The target was an Escherichia RIO1 family regulatory kinase/ATPase.

Target sequence: MIYPPPCIGRGLAGEVFKDPDNPGYVIKRYNKANSSDAQKECHLFNTYYGEGSAELFTEKEHTCLRMLEVPGVPLTRLSQFPENANKMFLDMIIDMGESKIIHGDLHMGNILFDEQNNRFWPIDFSNSYEHYYSLDKNSKLFVNEMADREFCSILKSLRENAISNI

Starting minibinder: MSKELLDLLEAYLNVDEDMSLDDLVEIAREVYLNPYDDFKPFRKKGRKKSKSAREIKEEFRRRPRR

Co-folded model of the target and the binder:
């Protein structure tokens, strides 16, 4: 469901709204300058969440991406984390690695806690890479440095909050 | 599978709250960047009733209209 005026997310590439005609789905509407990015994002979302999870379409000359509304609450909105949050993060990272996807912009705001399934899920594949070992040398160096920084920041935050509650 | 990867998989199976931050980051990076396609053994024993990530994602795609 899309509520005027609230979009549920906004980035440099476009805005995201709930799809009123398809409950459980959201629509990302791309700015025309960024419409070439939509095909890659769609492909990577489907690679991770499975075939049929996202599809491209055009509405009034805007490229749009309909995709599953991933359940959960961003980690930035939690006052405390679930027990074993560090392991849940590693489980998510392993699942991404099995799909050969590098997120590219991983932080607490791009990870949802799905309480019903007790899992973490990544969102926003707009900066993602596929197949680490197929990258050129400079891209591999960048990815290694980015991953160390992102993981250190996230795991430190998860540990500090989980310890304080028990 | 190399010895180093096997060691990382064993470390992953034993991750707990007391593991150092440096070790956690190392495990995460190696499994994330996986230069080898050898991650299939990451299932916990005794969790046969738990849904896998793949099963949960399949349920996302099959969600009934609400």
């Amino acid at each position: 469901m899309i509520y005027p005026p609230p979009c549920i997310g906004r980035g440099l590439a476009g805005e995201v709204f709930k799809d009123p005609d398809n409950p459980g789905y959201v629509i990302k509407r791309y700015n025309k300058a960024n419409s070439s990015d939509a095909q890659k994002e769609c492909h990577l979302f489907n690679t991770y969440y499975g075939e049929g999870s996202a599809e491209l379409f055009t509405e009034k000359e805007h490229t749009c991406l309909r995709m599953l509304e991933v359940p959960g609450v961003p980690l930035t909105r939690l006052s405390q984390f679930p027990e074993n949050a560090n392991k849940m993060f590693l489980d998510m990272i392993i699942d991404m690695g099995e799909s050969k996807i590098i997120h590219g912009d991983l932080h607490m705001g791009n990870i949802l806690f799905d309480e019903q399934n007790n899992r973490f899920w990544p969102i926003d594949f707009s900066n993602s890479y596929e197949h680490y070992y197929s990258l050129d040398k400079n891209s591999k160096l960048f990815v290694n440095e980015m991953a160390d920084r992102e993981f250190c920041s996230i795991l430190k935050s998860l540990r500090e909050n989980a310890i304080s509650n028990i | 599978m190399s010895k180093e990867l096997l060691d990382l998989l064993e470390a992953y199976l034993n991750v707990d709250e007391d593991m150092s931050l440096d070790d956690l980051v190392e495990i995460a990076r190696e499994v994330y960047l996986n230069p080898y396609d050898d991650f299939k053994p990451f299932r916990k024993k005794g969790r046969k009733k738990s849904k896998s990530a793949r099963e949960i994602k399949e349920e996302f795609r099959r969600r009934p209209r609400r």

All structures and binding effects were predicted from modelled interfaces, not measured.

## Variant 1: E17D

E17D shortened a binder loop residue that grazed the target's N84 and R159. When we introduced it, predicted binding held steady, and E17 stayed. D17 only brushed R159, suggesting that neither acidic side chain contributed much.

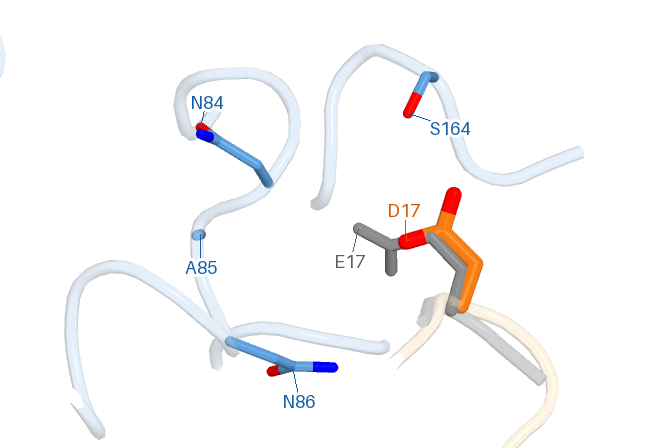
E17D near target N84, A85, N86 and S164, with the old side chain gray, the new one orange and target residues blue. These views use one predicted model apiece and draw its polar contacts as dashes; the description keeps to bonds found in a majority of the models.

## Variant 2: Y36P

Y36P replaced a binder loop tyrosine that had no lasting contact with the target. The mutation improved predicted binding and was carried forward. P36 made no consistent contact either. Proline restricts the backbone and may have steadied the loop, but the contacts did not explain the gain.

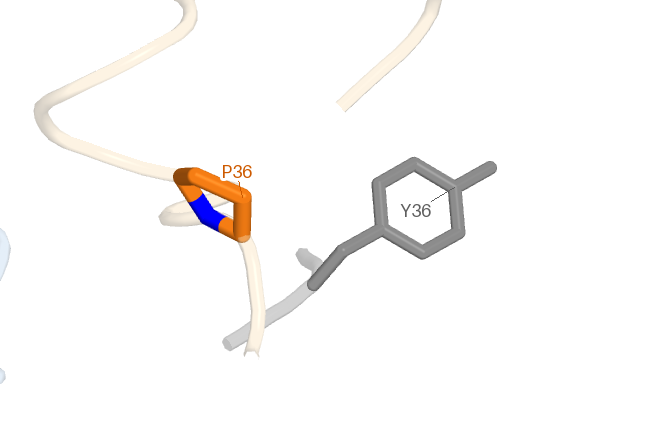
Y36P, with no target residue close enough to draw.

## Variant 3: M19T

M19T changed a binder loop residue whose backbone hydrogen-bonded to target R159. Binding was expected to be stronger than for the best design so far, and T19 was kept. The backbone bond persisted, while binder Y12 regained a hydrogen bond to target D91 and contact with I94, both lost with Y36P. The benefit may therefore have been indirect.

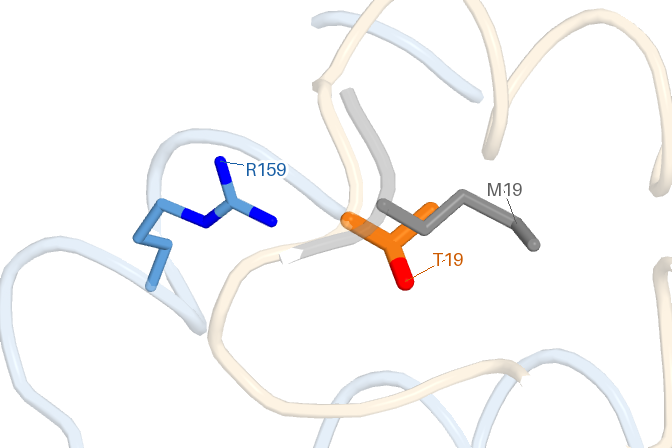
M19T beside target R159.

## Variant 4: I56E

I56E put a charge in the binder's third helix, where isoleucine lay against target N117, R119 and W121. The predicted binding call was a loss, so I56 stayed. E56 still touched W121 and formed a salt bridge with R119, but binder A53 and F60 lost W121, and binder K51 lost its backbone hydrogen bond to R119. The new charge pair apparently did not repay those losses.

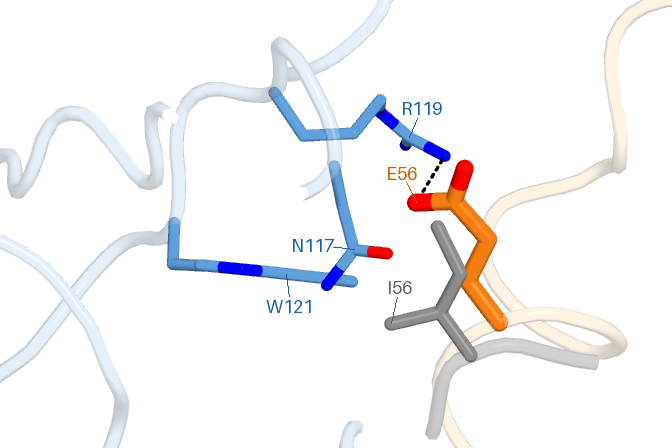
I56E with target N117, R119 and W121.

## Variant 5: Y32I

Y32I altered the binder's second helix, where tyrosine contacted target I93, M96, I102, A147 and F151 and hydrogen-bonded to the H103 backbone. On introducing it, we saw tighter predicted binding and carried it forward. I32 nestled among target I93, I102, V143 and F151. Binder V25 gained contact with target A147, binder A28 with target I93, and binder R29 hydrogen-bonded to target N144. The smaller nonpolar side chain probably let the helix settle better against this hydrophobic patch, outweighing the lost hydrogen bond.

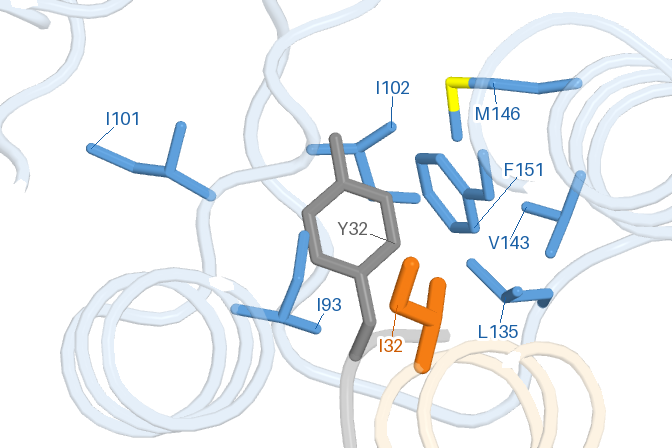
Y32I among target I93, I102, V143 and F151.

## Variant 6: F60Q

F60Q removed a third-helix aromatic ring that rested on target Y49, P71 and W121. In this binder, it severely impaired predicted binding and was dropped. Q60 found no stable contact, and the binder shifted. New salt bridges elsewhere did not compensate, suggesting that the ring anchored the helix on a nonpolar surface ill suited to an amide.

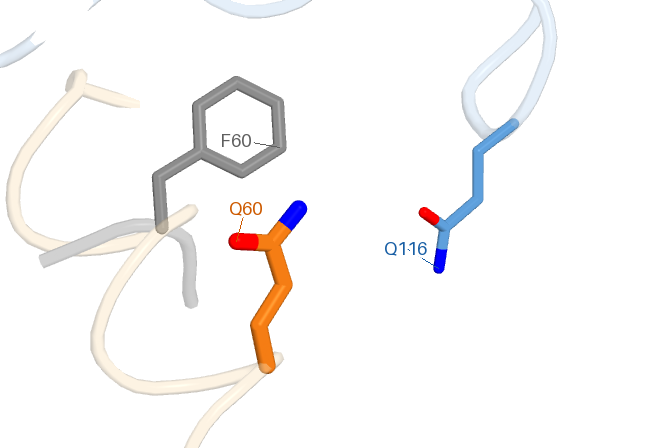
F60Q near target Q116, with the old binder laid onto the new pose.

## Variant 7: I56E

I56E was tried again, now alongside I32, with binder I56 still touching target N117, R119 and W121. Expected binding was on par with the best design so far, which stayed unchanged. E56 again paired with R119 and touched W121, and binder K51 and A53 again lost their contacts. This time binder F60 held on to W121, which may explain the milder result.

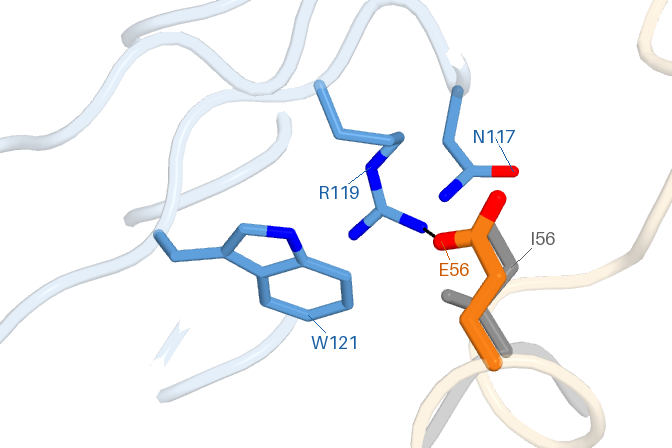
I56E in the I32 background, beside target N117, R119 and W121.

## Variant 8: P35V

P35V replaced a binder loop proline that leaned on target H131. The computed call was a large loss of binding, and P35 stayed. V35 left H131 and only skimmed target K100 and Y133, while the contacts that binder V25, A28 and R29 had gained with Y32I disappeared. Proline's rigidity probably helped position the preceding helix.

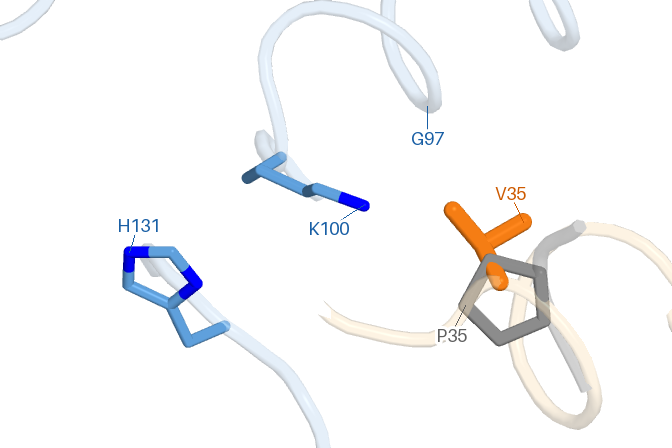
P35V with target G97, K100 and H131.

## Variant 9: F39P

F39P swapped out a binder loop phenylalanine lying across target I94, G97 and E98. With it introduced, we saw far looser predicted binding, so F39 stayed. P39 touched only E98, and binder V25 and A28 lost contacts too. Proline likely could not cover the surface that a flat ring can reach over a glycine.

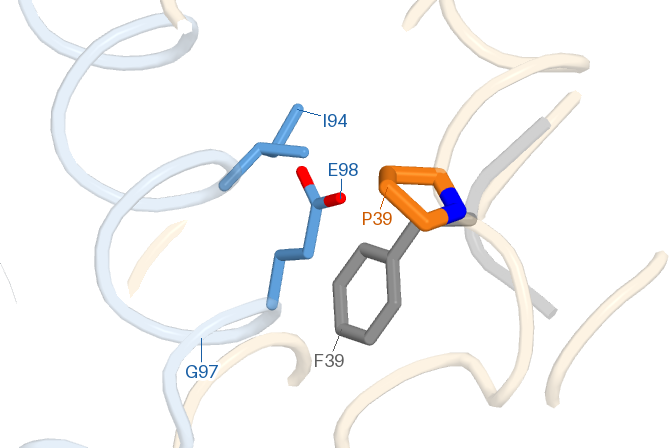
F39P beside target I94, G97 and E98.

## Variant 10: A53P

A53P changed a third-helix alanine in contact with target W121. It had no clear effect on predicted binding and was not kept. P53 reached target D95 and R119 as well as W121, but binder K51 lost its backbone bond to R119. These changes may have cancelled out.

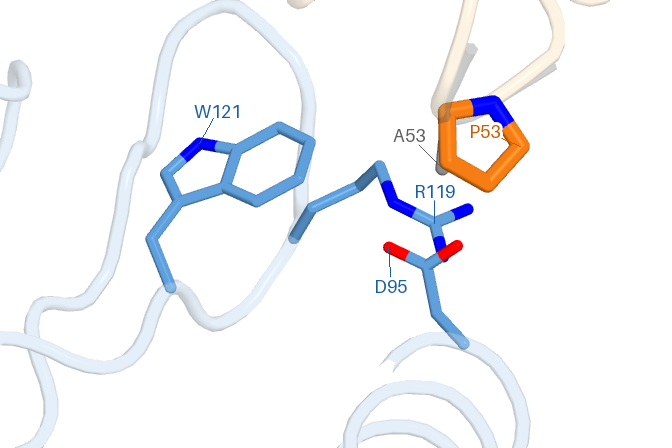
A53P with target D95, R119 and W121.

## Variant 11: R29Q

R29Q neutralized a second-helix arginine that formed a salt bridge with target D148, hydrogen-bonded to N144 and touched A147. Binding was expected to be far weaker than for the best design so far, and R29 stayed. The variant could not be placed reliably, leaving its contacts unknown. Shorter and uncharged, glutamine presumably could not replace the pairing with D148.

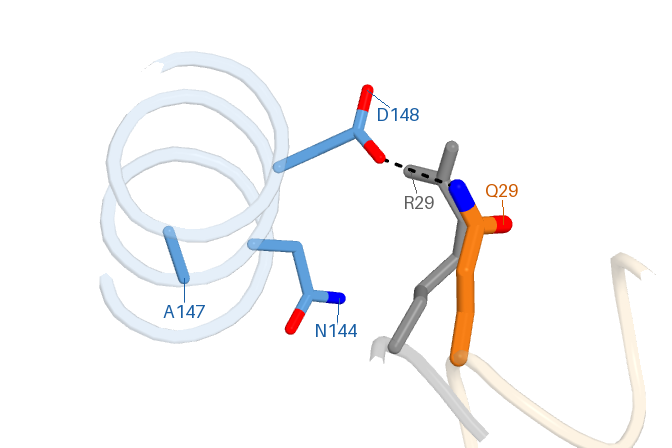
R29Q near target N144, A147 and D148.

## Variant 12: K57M

K57M replaced a third-helix lysine that ran along target Y48, Y49 and W121 and hydrogen-bonded to the Y48 backbone. The predicted call was a large loss of binding, and the mutation was dropped. No trustworthy complex emerged. Methionine offers a similar nonpolar stretch but lacks the amine, so lysine's charged, hydrogen-bonding tip probably mattered.

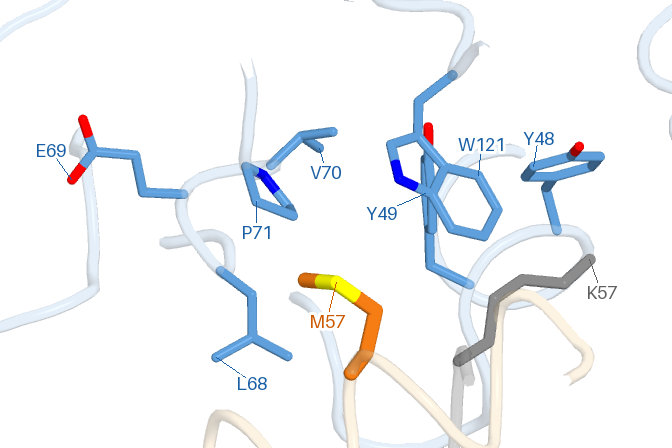
K57M among target Y48, Y49, P71 and W121.

## Variant 13: L24F

L24F enlarged a second-helix leucine seated against target N86 and L155. When we introduced it, modelled binding became much looser, so L24 stayed. The binder's position was too uncertain to read contacts from. The rigid ring may have been too bulky for the space leucine filled.

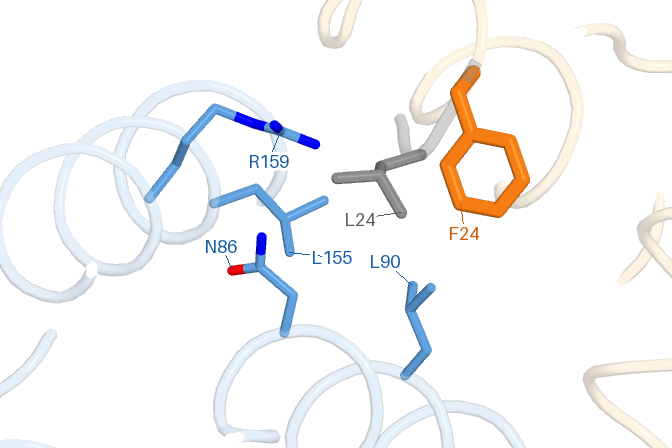
L24F with target N86, L90, L155 and R159.

## Variant 14: P35I

P35I put a larger branched side chain in place of the binder proline touching target H131. It sharply impaired predicted binding and was discarded. Like valine, I35 merely grazed target K100 and Y133, and binder A28 lost target I93. Binder R43 also lost its salt bridge with target E98. Both substitutions suggested that nonpolar bulk could not stand in for proline's geometry.

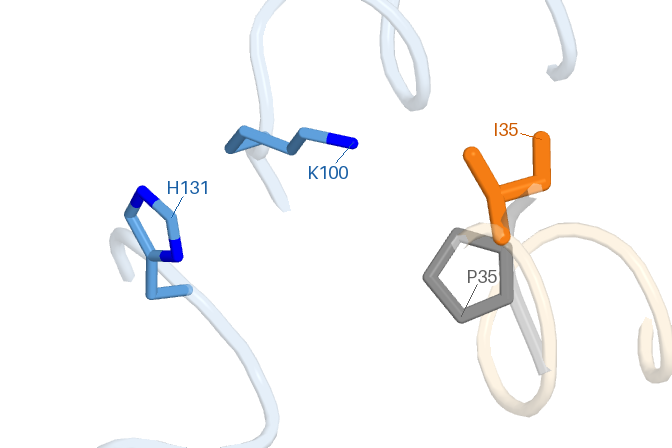
P35I near target K100 and H131.

## Variant 15: L33H

L33H placed a polar ring in the second helix, where leucine met target K140 and V143. Expected binding was weaker than for the best design so far, and L33 stayed. H33 made a backbone hydrogen bond with target Y133 and a hydrogen bond to N144, but leucine's contacts vanished, and binder V25 and A28 lost target A147 and I93, respectively. The new bonds seemed a poor trade for that packing.

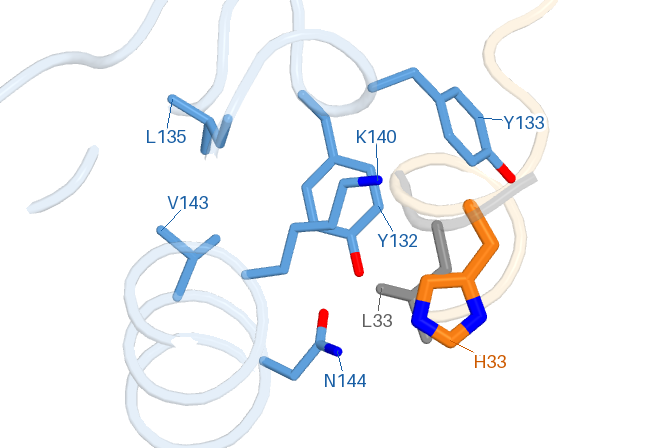
L33H among target Y133, K140, V143 and N144.

## Variant 16: E17Q

E17Q removed the charge from binder E17, which now sat near the similarly negative target E83. The predicted binding call was no change, and E17 stayed. Q17 removed that like-charge pairing and made a backbone hydrogen bond to target R159. Any repulsion had probably been weak.

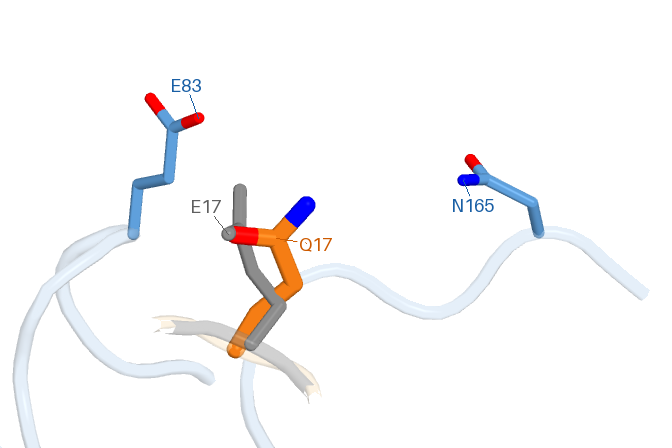
E17Q near target E83 and N165.

## Variant 17: A53W

A53W put a large ring where the binder's alanine touched target W121. On introducing it, we saw steady predicted binding, and A53 stayed. W53 spread over target D91, M92, D95, R119 and W121. The wider contact brought no clear benefit, perhaps because covering charged groups costs them favorable contact with water.

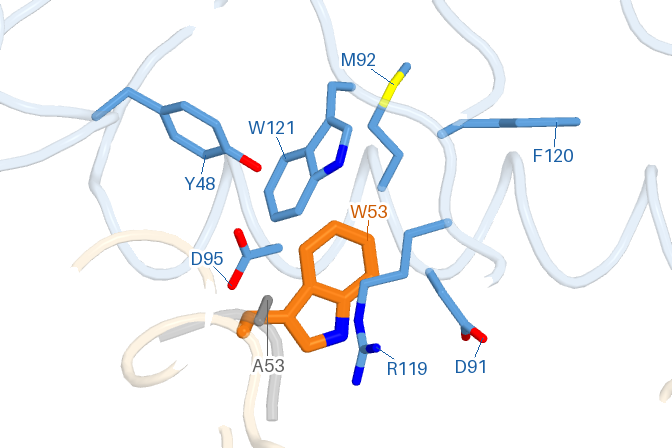
A53W with target D91, M92, D95, R119 and W121.

## Final design

The overall best design was Y36P+M19T+Y32I, with a confidently modelled interface and far better predicted binding than the start.

Final sequence: MSKELLDLLEAYLNVDEDTSLDDLVEIAREVILNPPDDFKPFRKKGRKKSKSAREIKEEFRRRPRR

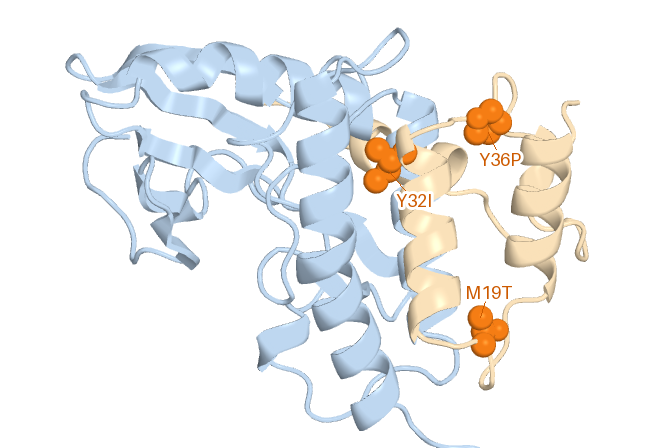
The final complex, with the target pale blue, the binder pale orange and the side chains of T19, I32 and P36 as orange spheres.

## What this target wants

The predictions favored a closely fitted second helix along the target's I93, I102, V143, F151 and L155, with aliphatic binder residues L24, I32 and L33. The ring-bearing alternative did worse at each position. Aromatic side chains were favored at binder F39, over target I94 and G97, and F60, against target Y49, P71 and W121. Long, positive side chains were preferred at binder R29, facing target D148, and K57, reaching the target's Y48 backbone.

In the binder's loops, the predictions favored T19, P35 and P36, possibly for their effect on backbone shape. Binder positions 17 and 53 tolerated the changes tried without improving, and glutamate at 56 was at best neutral. The predictions argued against removing the aromatic or charged anchors, replacing P35, or trading nonpolar packing for extra hydrogen bonds and salt bridges.